# Designing a nanobody against a Hyphomicrobiales RNA-binding protein

The target is an RNA-binding protein from Hyphomicrobiales, possibly a single domain of it: MARQRERTDPPEPASPARQRIDLFIWHARFLRSRSAAADLVRKGHVRVNALRVTQPGHSLKTGDVLTLALPGRTWIVRVEAFSERRGPAEAGLALYTRLDAAMDATSA

The starting nanobody, numbered sequentially along its chain, is: EVQLVESGGGVVQPGGSLRLSCVASRITFSRKVMAWYRQTPGNQRDWLATINPSGSAAYADSVKGRFTVSRDNAKNTVYLQMNSLRPEDTALYYCRDLYYDYWGQGTLVTVSS

The predicted pose of the binder on its target:
């Protein structure tokens, strides 16, 4: 009985080292569907590290900076992590860091 | 086998501060996305904060500027620093392994004069 396994927790799924940009946009909950995310990319509304990207299958890595021209607002975010699935809204918020210019509401 | 154990709750006066801890055991903590929630009687659990493995965090509007989530991966611990506490912050506070849906048993915070 005293023999120990290396771990007793379930194996954590390997976090992807890279992820398609349309999946990331959808998993991070910027848009309600993957097809809407792919359309955003195809229409030229997304930049990665300041360069426009039009391929929805473009491979992201952590540290990439995205500019997302969404309806009503432009978001600038740094990619922090990828998930294997689209989780709850709280999980989407943890996949990126919103960079300060988009969060400042001092323009009164 | 996975256990999340919250501690640091107690009774404080309005305007006071508390620091909650959540210690994880039997998991590979350093890659986990962790979150804090709270629950009042008769209500659903409310999300408060999420922290990813890099230390990046997100907060609910109701606690921004008052609460700070942090982690110490060497100690398998997530913290919630709660400042400027109000009576409406009275609740049972839980930590959660967000993707695996593991919950702790909670620690009670009472803000009362």

All structures and binding effects described here are computed, and none is measured.

## 1. What does S56G/L98K/Y100R do to the starting design?

This variant scores far below the start, which remains the reference, and it cannot be placed reliably on the target. In the reference, the binder's S56 in CDR2 rests against target E80. In CDR3, L98 lies on target E90 and A91, and Y100 on target P10 and E12. Positive charges might seem to suit those glutamates, but lysine and arginine may be poor replacements for the nonpolar surfaces of leucine and tyrosine.

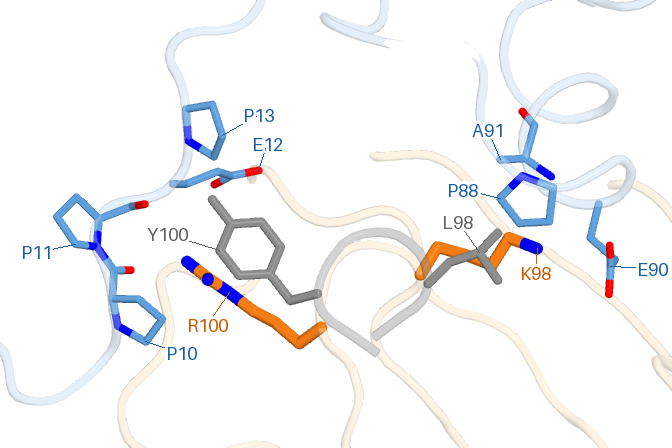
L98K and Y100R overlaid on the earlier pose near target P10, E12, E90 and A91, with old side chains gray, new ones orange and target residues blue. In every panel, a dashed line is a polar contact in that particular model; the discussion ignores those that don't recur across predictions.

## 2. How does L98Y/Y99R fare in CDR3?

The calculation disfavors it and finds no dependable binding pose. The binder's Y99 normally touches target S83 and A91 and makes a backbone hydrogen bond with target R85. An arginine here could be repelled by R85, while a tyrosine at binder position 98 may crowd the target helix carrying E90 and A91. Either could be responsible.

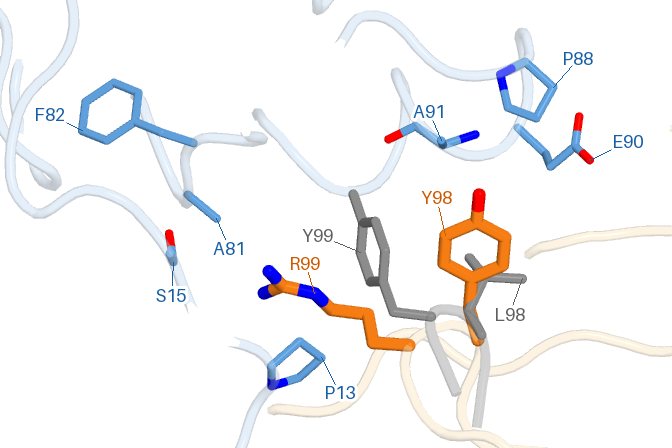
Y99R and L98Y with target A81, F82, P88, E90 and A91.

## 3. What about S54T/R96F?

The pair ranks worse, and its placement is uncertain. Both binder residues are peripheral in the reference: S54 grazes target E80, and R96 grazes target E90. Phenylalanine removes a positive charge near that glutamate, which may matter, but such faint contacts explain little.

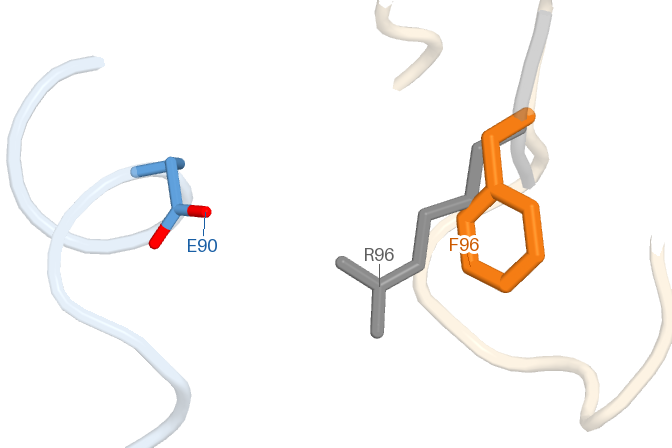
R96F overlaid on the earlier pose beside target E90.

## 4. What happens with S30A/K32S in CDR1?

This variant comes out ahead in the prediction and becomes the reference. The binder's S30 has no lasting contact, and its replacement, A30, just reaches target A14. Binder K32 brushes target D9 and E12, whereas S32 makes no regular contact.

The larger changes lie elsewhere, because the pose shifts. Binder R31 gains a salt bridge with target E84, binder V33 settles against target A91, and binder S56 hydrogen-bonds to the backbone of target A94. Binder Y99 loses its contact with target S83. The benefit probably comes from this reseating, though neither substitution can be credited alone.

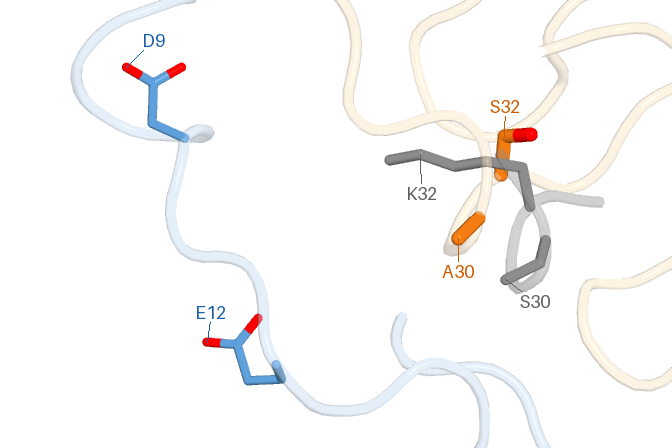
K32S and S30A with target D9 and E12.

## 5. How does CDR2 respond to T50N/S54I?

The substitutions are predicted to be very harmful, leaving no convincing pose. The binder's T50 hydrogen-bonds to the backbone of target E90 and fits against E90 and A94. Asparagine can also form hydrogen bonds, but it has a different reach and lacks threonine's methyl group, so it may not do both jobs. Binder S54 only skims target A81, and the effect of isoleucine there cannot be separated out.

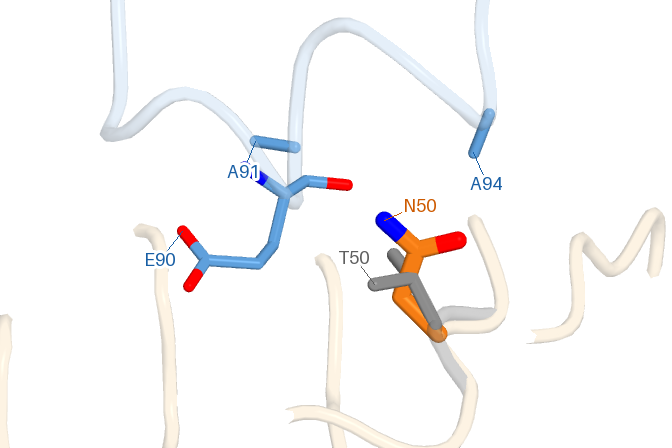
T50N overlaid on the earlier pose near target E90, A91 and A94.

## 6. Where does R31M/S56G/Y100S land?

It lands far behind the reference in the prediction, without a trustworthy pose. Methionine cannot keep the salt bridge between binder R31 and target E84, and glycine has no hydroxyl to offer the backbone of target A94 as binder S56 does. Binder Y100 by now has only a glancing contact with target R85, so the lost polar interactions are the likelier cause.

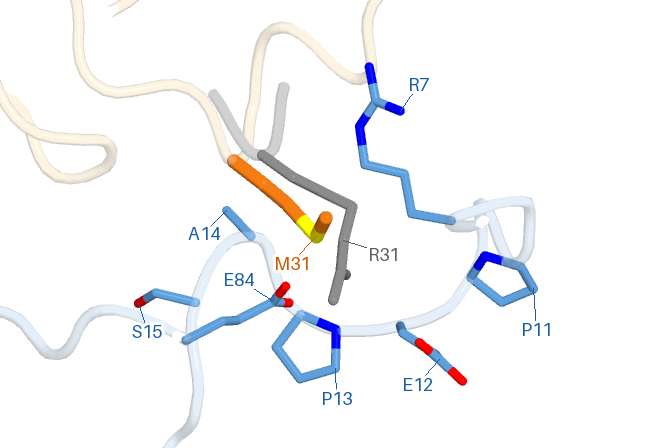
R31M with target E12, P13, A14, S15 and E84.

## 7. What does Y100S do alone?

On its own, Y100S is predicted to be helpful, and it is carried into the reference. The binder's tyrosine hardly reaches target R85, and the serine makes no persistent contact. No new interaction explains the gain, although removing a bulky, underused ring may let CDR3 sit more easily. The result also points to R31M, S56G or both as the trouble in variant 6.

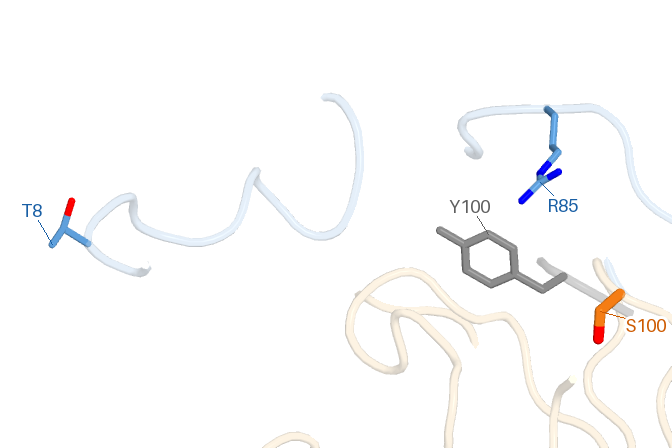
Y100S with target T8 and R85.

## 8. How does L98Y/S100R compare?

It ranks much worse, and the model cannot settle on a pose. The binder's L98 now nestles among target P88, E90 and A91, a spot that may be too tight for a tyrosine ring. Arginine at binder position 100 replaces a small, uninvolved serine and could bring a like charge close to target R85.

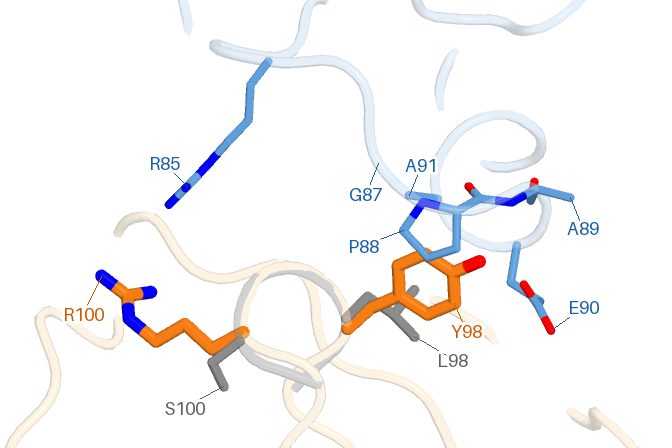
L98Y and S100R overlaid on the earlier pose near target R85, P88, E90 and A91.

## 9. What is the effect of P53L/S56G/L98V?

The calculation strongly disfavors this variant and gives it no reliable placement. Each of these binder positions has a partner in the reference: P53 leans on target A14, S56 bonds to the backbone of target A94, and L98 covers target P88, E90 and A91. Losing proline and adding glycine may loosen CDR2, while valine shortens the reach of CDR3.

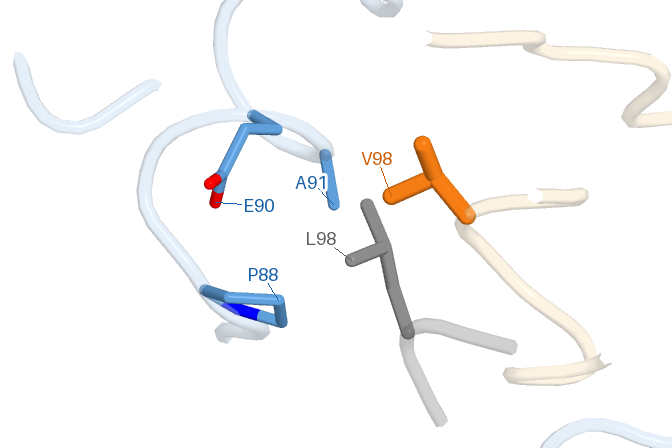
L98V with target P88, E90 and A91.

## 10. What does Y99L do by itself?

The variant scores far below the reference, with no well-defined pose. The binder's Y99 lies against target R85, and an aromatic ring is a good partner for arginine's flat, charged end. Leucine offers less surface and no ring. In this version of the binder, the tyrosine appears to be needed to hold the pose.

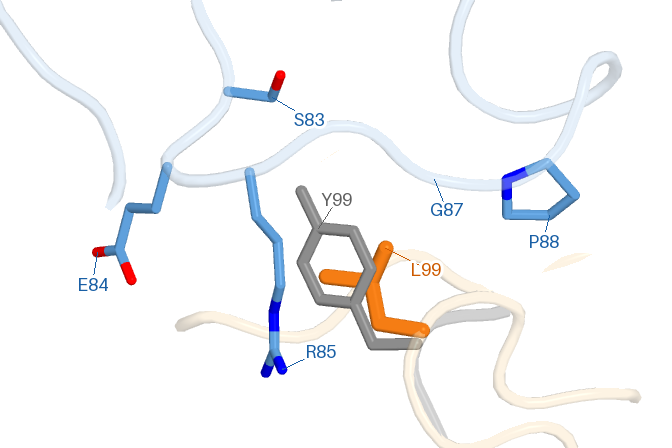
Y99L overlaid on the earlier pose near target S83, E84, R85 and G87.

## 11. How does L98M fare?

Although chemically conservative, L98M is predicted to be very harmful. The binder's methionine touches the same target residues as leucine: P88, E90 and A91. However, the hydrogen bond from binder framework residue Y37 to target E90 disappears. The longer, unbranched side chain may disturb how E90 sits, so keeping the same neighbors does not guarantee the same fit.

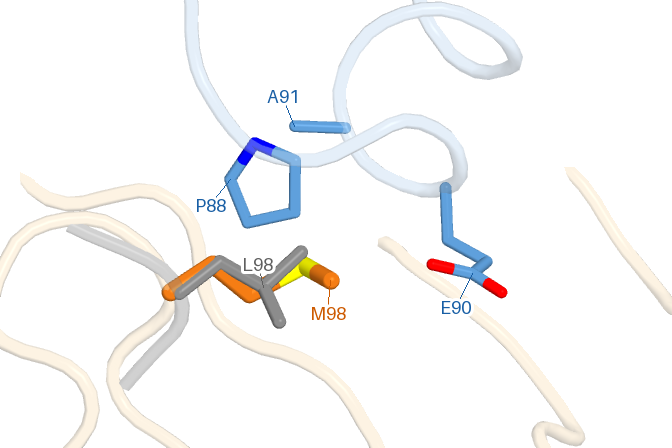
L98M with target P88, E90 and A91.

## 12. What follows from R31N/S56H/R96N?

This combination ranks far worse, and its pose is unresolved. In the reference, binder R31 forms salt bridges with target E12 and E84, which a short, neutral asparagine cannot make. Histidine may be too large to reproduce the bond from binder S56 to the backbone of target A94. R96N also removes a binder charge at the fringe of target E90, so several causes are plausible.

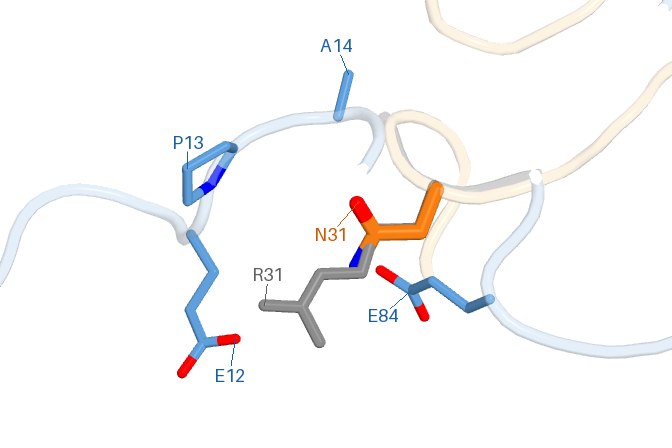
R31N overlaid on the earlier pose near target E12, P13, A14 and E84.

## 13. And A30S/R31M/S56G?

It comes out far behind in the prediction and yields no credible pose. A30S restores the binder's original serine at a position that only brushes target A14. The other substitutions repeat those of variant 6, removing binder R31's salt bridges to target E12 and E84 and binder S56's hydroxyl. That pair is again the main suspect, with the share of each unknown.

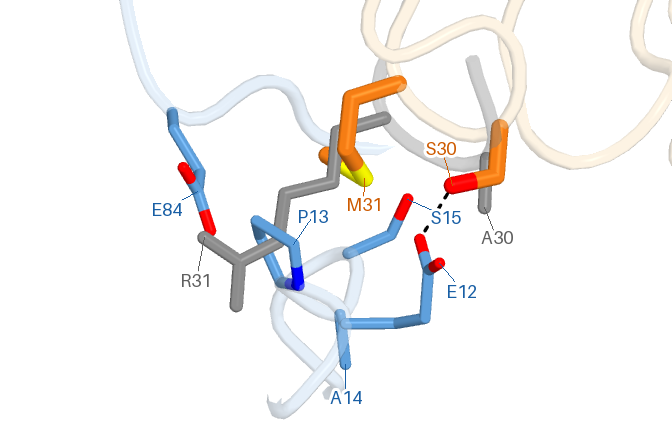
R31M and A30S with target E12, A14, S15 and E84.

## 14. How does S54V/L98V rank?

It ranks far below the reference. Binder V54 remains marginal, skimming target A81 where serine skims both S15 and A81. Binder V98 keeps target P88 but loses E90 and A91, and a new contact from binder Y99 to A91 does not appear to compensate. Valine is probably too short to span the gap from P88 to the target helix.

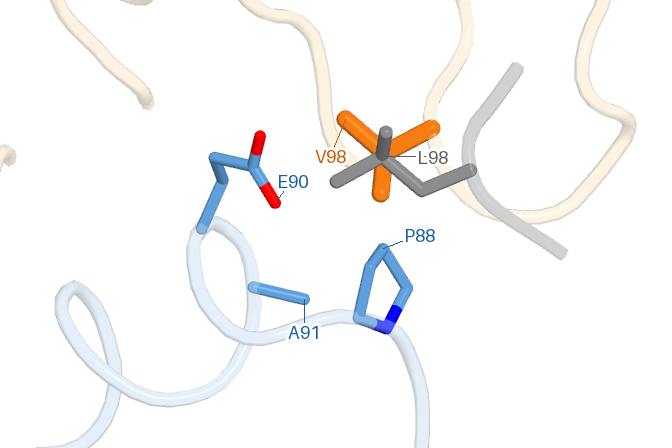
L98V with target P88, E90 and A91.

## 15. What comes of P53I/Y99T?

The pair is heavily disfavored by the calculation, with no dependable arrangement on the target. Isoleucine replaces the rigid binder proline that rests on target A14. Threonine at binder position 99 has much less surface than tyrosine to lay along target R85. Either substitution could weaken the hold on the target's loops.

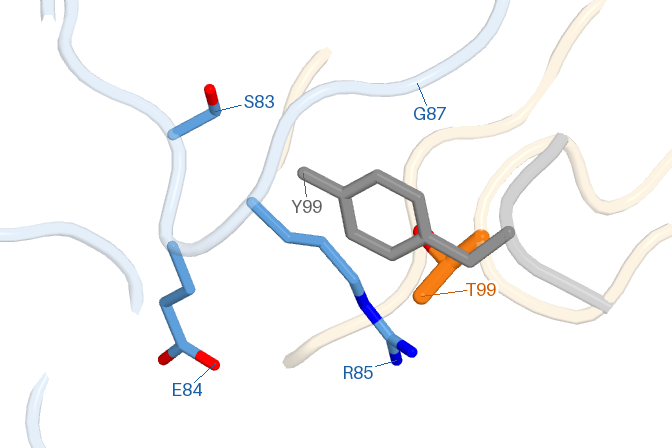
Y99T overlaid on the earlier pose near target S83, E84, R85 and G87.

## 16. What does V33M/S54L/Y99L do?

This variant scores far above the reference and replaces it. Binder M33 keeps valine's contact with target A91 and extends to L95, covering more of the helix's nonpolar surface. Binder L54 sits firmly on target A81, which serine only grazes. Binder L99 still lies along target R85 and makes a backbone hydrogen bond with it. Nearby, binder N52 gains contacts with target A81 and A94, while binder S56 loses its bond to the A94 backbone.

Y99L alone is predicted to be very harmful in variant 10, so its effect depends on context. The added nonpolar contacts of M33 and L54 may secure the pose well enough to make the ring unnecessary, though neither is tested alone.

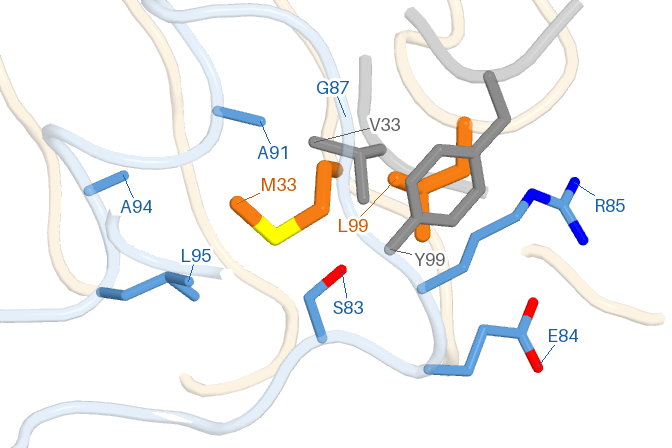
Y99L and V33M with target R85, A91, A94 and L95.

## 17. Where does R31K/M33V/L99Y leave the design?

It falls far behind in the prediction, so the reference stands. Binder K31 retains arginine's contact with target A14 and salt bridge to E84, and adds a bridge to E12. Binder Y99 engages target R85 much as leucine does. Binder V33, however, keeps target A91 and loses L95.

Elsewhere, binder Y37 no longer rests against target E90, nor binder A58 against target A94, although binder S56 gains a close contact with target E80. A looser grip on the helix is the likeliest explanation, but the three substitutions are not separated.

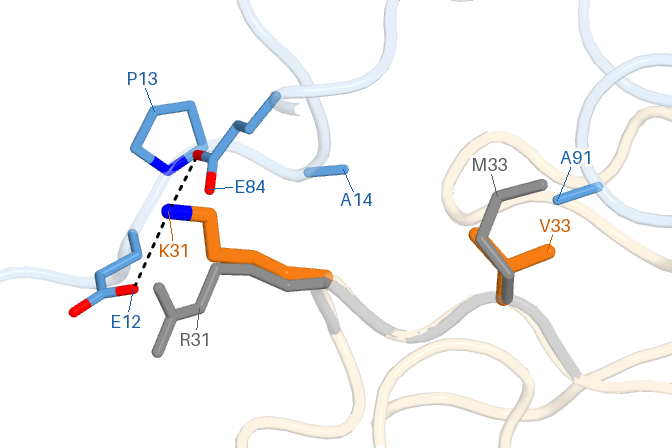
R31K and M33V near target E12, A14, E84 and A91, with the old binder overlaid on the new pose.

## What does this target want from a binder?

The best design is variant 16, which carries S30A/K32S/V33M/S54L/Y99L/Y100S. It ranks far better than the start and has a confidently predicted interface.

Its sequence is: EVQLVESGGGVVQPGGSLRLSCVASRITFARSMMAWYRQTPGNQRDWLATINPLGSAAYADSVKGRFTVSRDNAKNTVYLQMNSLRPEDTALYYCRDLLSDYWGQGTLVTVSS

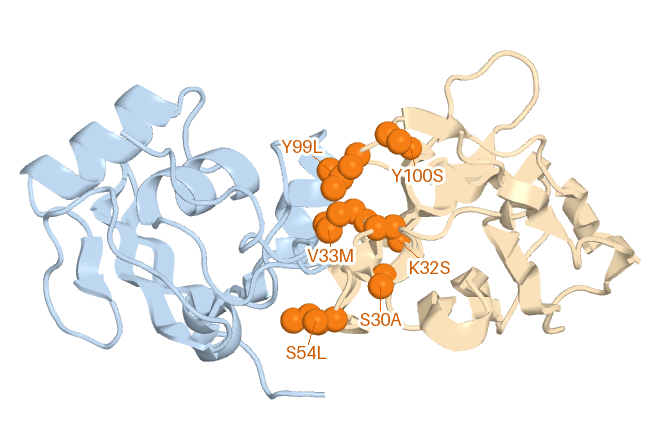
The whole final complex, with the target pale blue, the binder pale orange and side chains that differ from the start as orange spheres.

The predictions favor close, largely nonpolar coverage of the target helix at E90, A91, L93, A94 and L95. Binder W47 and A58 cover L93, and the long side chain of M33 reaches A91 and L95. Binder position 98 favors leucine, since methionine is strongly disfavored and every variant with valine, tyrosine or lysine there ranks worse. Hydrogen bonds complete the fit: binder Y37 to target E90, and binder T50 and N52 to the backbone of target E90 and A94, respectively.

On the target's loops, the predictions favor a positive charge at binder position 31, facing target E84, with arginine the best supported. They also favor keeping binder P53 by target S15, a leucine at 54 on target A81, and a serine at 56, which finally hydrogen-bonds to target E80. Binder position 99 suits a sizeable side chain along target R85, with leucine favored only alongside M33 and L54. Small residues suit binder positions 30, 32 and 100.

The calculations argue against replacing binder L98 or disturbing the bonds around target E90. Variants with a neutral residue at binder 31, glycine at 56, or new positive charges in CDR3 all rank worse too, although each of those substitutions is seen only in combination with others.